Mutating a minibinder against 5-formyltetrahydrofolate cyclo-ligase

The starting design is a 73-residue minibinder that rests its second and third helices against 5-formyltetrahydrofolate cyclo-ligase from Candidatus Pelagibacterales. All structures here are computed, so every effect on binding is a prediction, not a measurement.

Target: MASKQLLRKKYIRLRKRKYFPVSKNFFFPLIQKFKIILKKKRSKIALYYPAISEVNVLKIMELKLLKKFKILLPVIKGQQIKFCEWSKIDVMKVNKFGILEPALYSKYMCPDIILVPLLAYDEKKNRLGYGKGYYDRFLNNLLKKNGNITTVGVAFSFQKHQKIPTSFRDIKLNNILTEKGII

Starting design: MLSDREYFEELKERFYEEVDELRKNGGSEEDLFEAFEKFNRKFFEYRNGSSPETEEIADEMEELLLEVFGLEE

The two are predicted to dock like this:
């Protein structure tokens, strides 16, 4: 069995090699969930700003139904992750973890659904995160404290691993979305 | 050999036939969505990626999805 660090190196290289750009159809499996969220008078979706070889989730904003949603991005505030409304014209900055976030914002909001990047996933919906510093820990803590947030791991199907090593601090995702559909 | 456009139109017609069958037989909204997702994946099976043609067809599929599920503007 490979250590988490060996798996991270494996999947980082694999994702860079096999990366392909996606169209909005990649996100069609989420439409049913969006209908349910809107029926409950909820309308906040958190994206991640795509880094090298991550699925470009910004394409989801091309869906007409997304016009009914507030789009949020994560920001780090102290030892917590918060979310701010965002548009593509907003000024961005690099935070202390090397991640782009909105530079100016007026208020924090709680997402109803969050798209989560990952290096690998398994059939039980465990995720292998980047393991770098406090960001993955802040995300996991947020999700443990906010069980009402629907999580969708976003990945390519080739990022599937047979069994992701887990600890008590890791959180399973509610869904995994790939080009082959949602599980 | 069918062009991408001809293939899309063929799959679209089969999708409408499946929708009609599901509605006649009391199929659920989830059954309809599964039929749509099968149509979506079948067309894009070997077309992973983004091009002007696949973007145009994805736009048409989105409008079809909104129509079938009553989510039009």

Binder Phe36, Met61 and Leu65 gather around target Phe28. Along helix 3, binder Glu55, Asp59, Glu62 and Glu63 form salt bridges with target lysines, while the preceding loop lies against target Phe20 and Pro21. Each design is made from and compared with the best so far, called the template.

1. Problem: Could you tell me whether Glu13Lys + Phe44Met makes this a weaker binder? Solution: Not weaker, just about equivalent in the prediction, so the template stays. Binder position 13, in helix 1, has no lasting target contact either way. In helix 2, Met44 keeps the phenylalanine's contact with target Asn25 and adds target Phe26 and Glu179. Losses elsewhere, including binder Asn40 and Leu65 leaving target Phe28, may offset the gains.

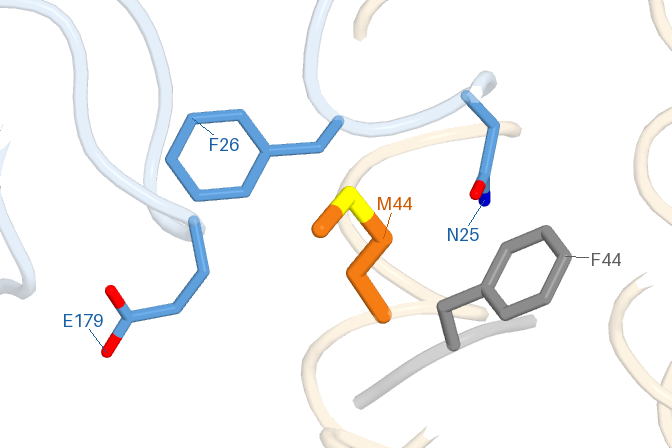
Phe44Met, with the old side chain gray, the new one orange, and target Asn25, Phe26 and Glu179 blue. Dashes in these pictures mark polar contacts in a single prediction; a bond that most other predictions lack is treated as absent in the text.

2. Problem: What happens to binding if we go with Gly49Glu + Ser50Asp? Solution: Predicted binding gets weaker, and both mutations are dropped. In the template's loop, Gly49 makes a backbone hydrogen bond with target Pro21, and Ser50 rests against that proline. Neither replacement holds a contact, and binder Glu55 loses its bonds to target Ser23 and Lys59. The loop may need small residues or glycine's flexibility to lie close.

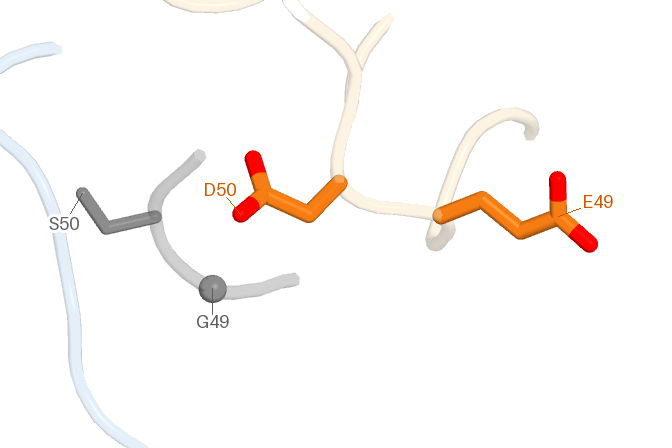
Gly49Glu + Ser50Asp, with the old binder overlaid on the new pose and no target residue near enough to draw.

3. Problem: Would Phe44Ile + Glu73Val hurt the binder's grip? Solution: No, it is predicted to improve it, and this becomes the template. Ile44 keeps target Asn25 and adds target Glu179. At the binder's tail, where Glu73 has no steady partner, Val73 leans on target Lys64, and neighboring Glu72 gains a backbone hydrogen bond with target Lys68. Since Met44 also reaches Glu179 without an overall gain, the tail or isoleucine's branched shape may matter, but neither mutation is tested alone.

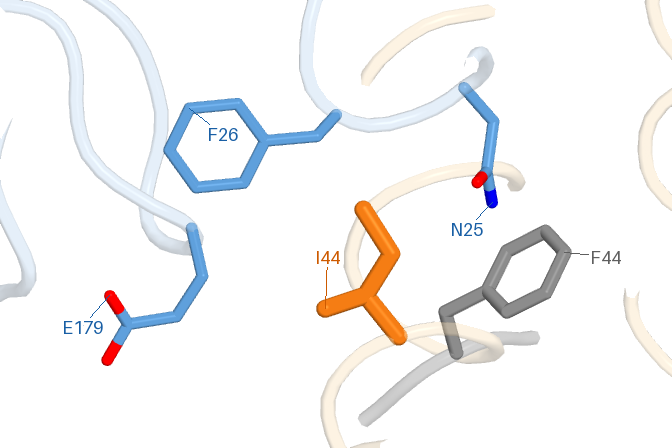
Phe44Ile beside target Asn25, Phe26 and Glu179.

4. Problem: I wonder, does Glu55Arg + Ala58Leu make the binder weaker? Solution: Yes, the model gives a weaker binder, so the template stands. In helix 3, Glu55 hydrogen-bonds to target Ser23 and pairs with target Lys59. Arg55 does neither, while Leu58 only touches the same target Lys24 and Asn25 as alanine. Placing a positive charge near a lysine is a plausible cost, though leucine's bulk could contribute.

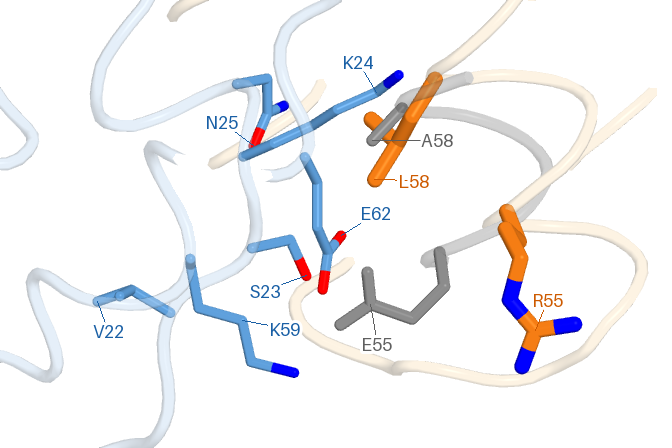
Glu55Arg + Ala58Leu among target Ser23, Lys24, Asn25, Lys59 and Glu62.

5. Problem: What does Leu71Met do to binding? Solution: Binding is expected to weaken, so leucine stays. This binder tail position trades contact with target Lys35 for target Leu65. Binder Glu72 also loses its hydrogen bond with target Lys68, and binder Glu37 its contact with target Phe28. The more flexible methionine may settle the tail in a less useful place.

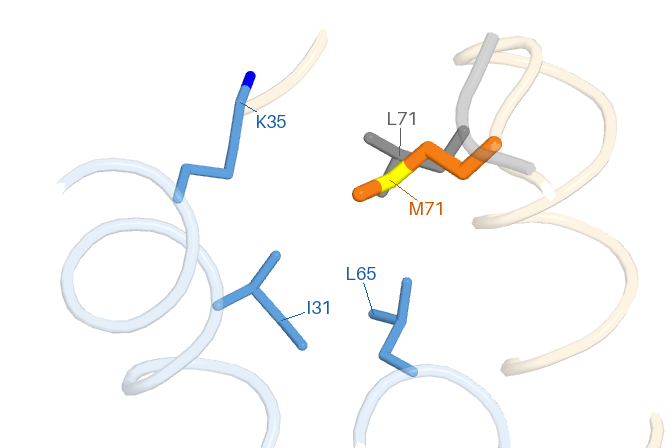
Leu71Met with target Ile31, Lys35 and Leu65.

6. Problem: Would Phe33Trp + Leu65Met loosen the binder's hold? Solution: No, the modeled hold improves, and both mutations join the template. In helix 2, Trp33 keeps the phenylalanine's contact with target Gln32 but gives up target Pro29. In helix 3, Met65 touches target Phe28 and Ile31, where the previous template's leucine reaches only Ile31. The pair may fill this largely nonpolar patch better, although their contributions cannot be separated.

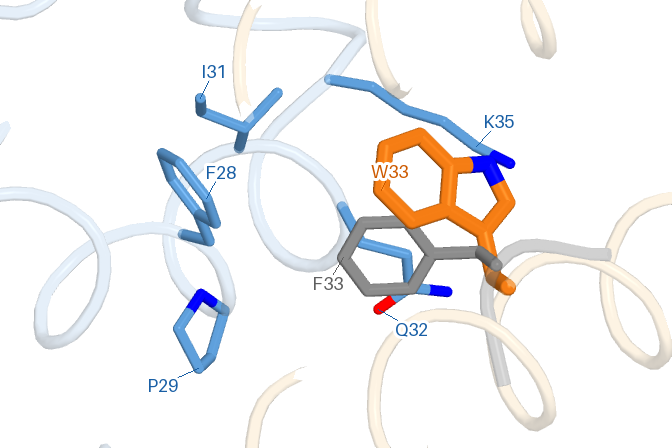
Phe33Trp with target Phe28, Pro29, Ile31, Gln32 and Lys35.

7. Problem: Might you tell me if Glu55Lys + Glu62Leu gives a weaker binder? Solution: Yes, far weaker by prediction, and the template is unchanged. Binder Glu55 normally pairs with target Lys59, while binder Glu62 pairs with target Lys24 and hydrogen-bonds to the backbone of target Lys64. The variant cannot be placed reliably, so its contacts are unknown. Removing two acids and adding a lysine probably spoils the match to this lysine-rich surface.

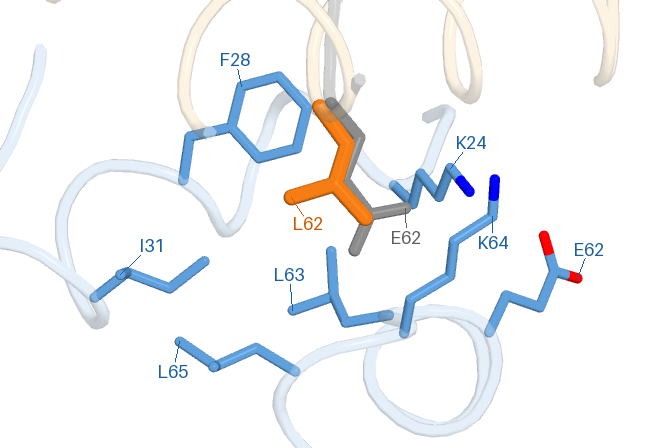
Binder Glu62Leu, overlaid on the earlier design's pose, near target Lys24, Phe28, Leu63 and Lys64.

8. Problem: What happens if we go with Glu37Leu? Solution: Predicted binding improves, making this the template. In helix 2, Glu37 touches only target Pro29, whereas Leu37 lies against both target Phe28 and Pro29. Binder Asn40 also regains contact with that phenylalanine. Leucine likely suits these two nonpolar rings better than a charged group that prefers water.

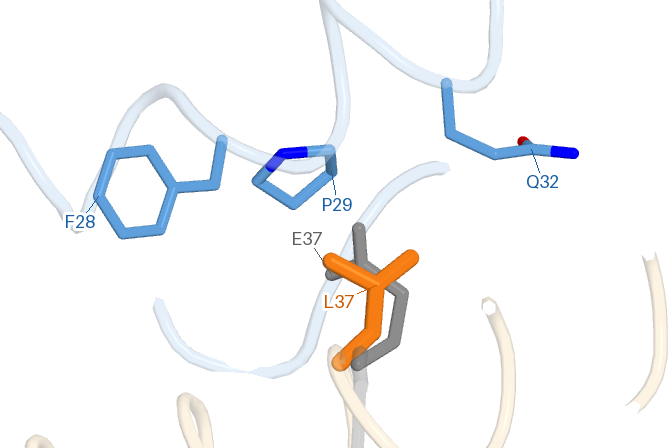
Glu37Leu beside target Phe28, Pro29 and Gln32.

9. Problem: Can you say whether Glu62Gln weakens the binder? Solution: It is computed to be about equivalent, so the template keeps glutamate. Binder Gln62 loses the salt bridge to target Lys24, but retains the packing against target Phe28, Leu63 and Lys64 and the hydrogen bond to the Lys64 backbone. It adds a bond to the backbone of the target's own Glu62, and binder Glu55 picks up target Lys24. These gains may compensate for the missing charge.

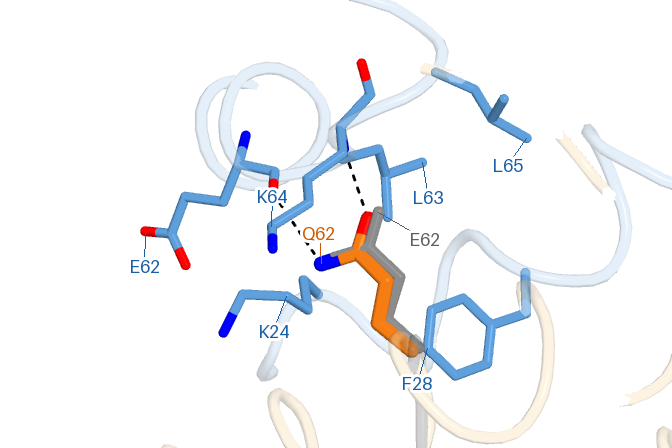
Binder Glu62Gln among target Lys24, Phe28, Glu62, Leu63 and Lys64.

10. Problem: How does binding respond to Phe36Asp? Solution: It gets far weaker in the model, and the mutation is discarded. From helix 2, Phe36 presses against target Phe28. Asp36 finds no lasting partner, and binder Leu37 loses its contact with the same ring. A short, charged side chain probably leaves a gap in the nonpolar center of the interface.

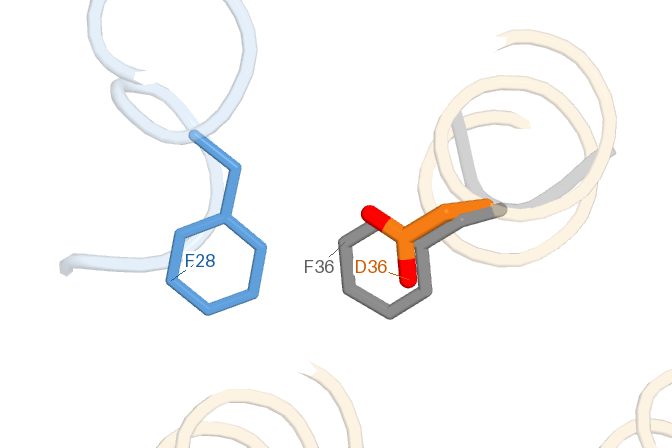
Phe36Asp with target Phe28.

11. Problem: Would Glu55Arg + Glu62Lys hurt the binder's grip? Solution: Yes, it is predicted to weaken it greatly, so the template remains. The template's two glutamates pair with target Lys59 and Lys24, and both become positive here. Repulsion is a reasonable explanation, but the model finds no dependable placement from which to read new contacts.

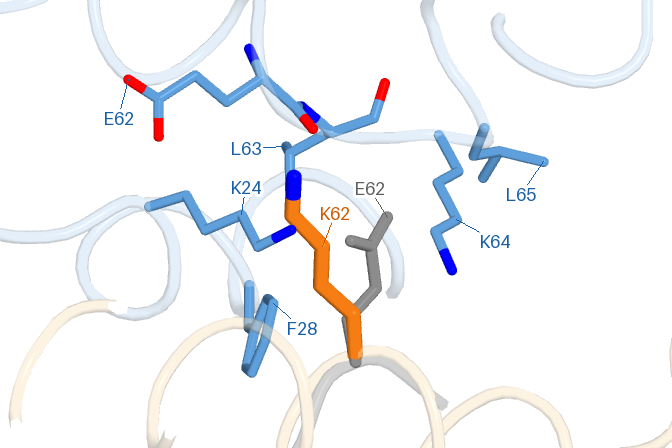
Binder Glu62Lys, overlaid on the earlier design's pose, near target Lys24, Phe28 and Lys64.

12. Problem: I wonder, is the binder weaker with Asn40Asp + Leu71Tyr? Solution: Yes, it is expected to be, and neither mutation is kept. Binder Asn40, in helix 2, hydrogen-bonds to both the side chain and backbone of target Asn25. Asp40 loses the backbone bond, perhaps because it lacks asparagine's donor group. In the tail, Tyr71 swaps a glancing contact with target Ile31 for packing against target Leu65, the partner Met71 also finds. Either mutation could be responsible.

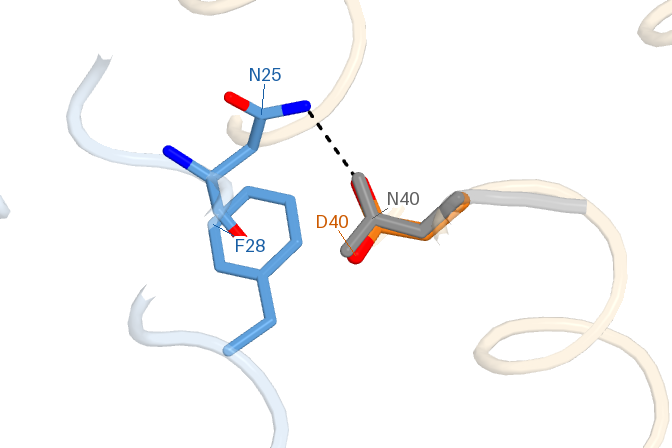
Asn40Asp beside target Asn25 and Phe28.

13. Problem: What happens to binding with Leu37Tyr? Solution: Modeled binding gets weaker, so leucine stays. Tyr37 still meets target Pro29 but exchanges target Phe28 for Gln32, and binder Trp33 loses contact with target Ile31. The larger, polar-tipped ring seems to fit less well than leucine, which supports the idea that covering target Phe28 matters here.

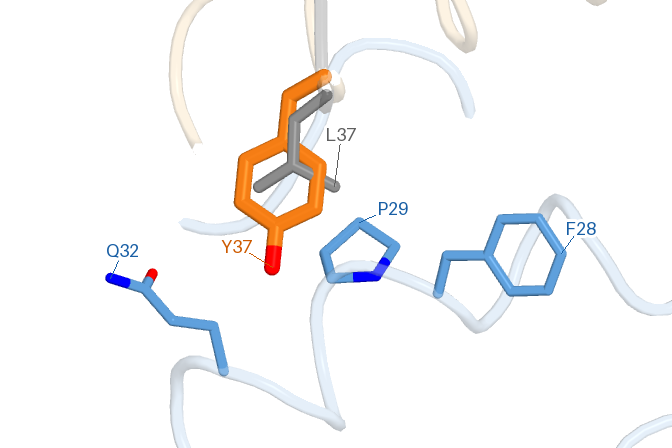
Leu37Tyr with target Phe28, Pro29 and Gln32.

14. Problem: Would Glu45Ala hurt the binder's hold on the target? Solution: No, predicted binding holds about steady, and the template is left as it is. Binder Glu45, in helix 2, only grazes target Lys180, and Ala45 has no regular contact. This position appears to contribute little, despite the opposite charge nearby.

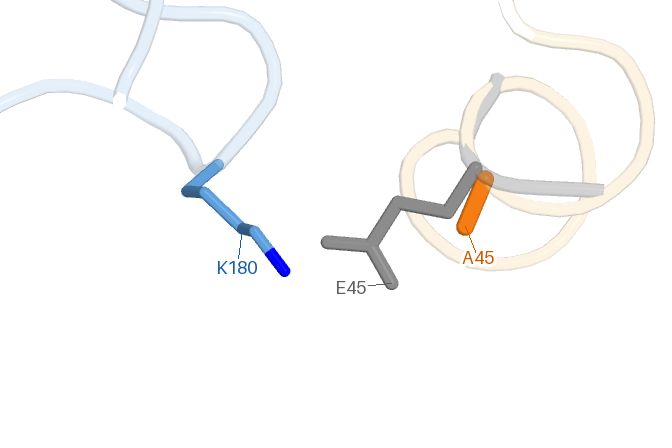
Glu45Ala with target Lys180.

15. Problem: Would Ser50Arg + Glu62Pro weaken the binder's grip? Solution: Yes, the computed grip is far weaker, and the template stands. Arg50 loses the loop serine's contact with target Pro21. Pro62 touches only target Phe28, giving up the glutamate's salt bridge and hydrogen bond. Binder Glu55 also parts from target Ser23. Proline lacks a backbone amide hydrogen and may distort helix 3, though the loop mutation could share the blame.

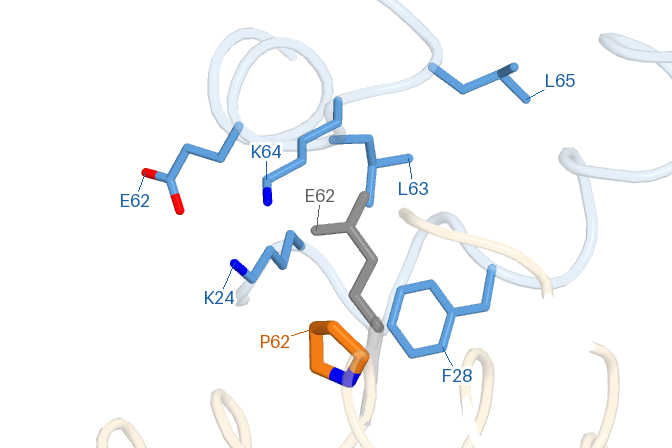
Binder Glu62Pro among target Lys24, Phe28, Leu63 and Lys64.

The best overall is design 8, which carries Phe33Trp + Glu37Leu + Phe44Ile + Leu65Met + Glu73Val. It is predicted to bind far better than the starting design, and its interface is modeled with confidence.

Final design: MLSDREYFEELKERFYEEVDELRKNGGSEEDLWEAFLKFNRKFIEYRNGSSPETEEIADEMEELMLEVFGLEV

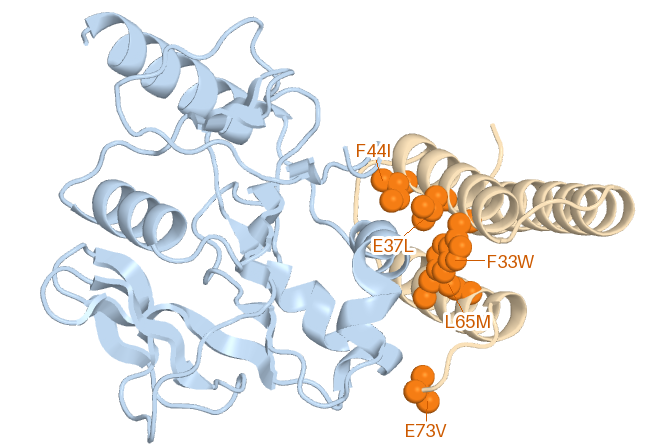
The final complex, with the target pale blue, the binder pale orange, and side chains that differ from the start as orange spheres.

Against this target, the predictions favor nonpolar cover around target Phe28, Pro29 and Ile31. The clearest evidence comes from single mutations: binder position 36 strongly prefers phenylalanine to aspartate, and position 37 prefers leucine to glutamate or tyrosine. Binder Trp33 with Met65, and Ile44 with Val73, are supported only as pairs.

Around that patch, the predictions favor an acidic face on helix 3 opposite the target's lysines, with glutamate at binder position 55 and either glutamate or glutamine at 62 to bond with the target backbone. They also favor keeping binder Leu71 and, on the evidence of paired mutations, Asn40, Gly49 and Ser50. They argue against positive charges at binder positions 55 and 62, proline within helix 3, and charged replacements at loop positions 49 and 50.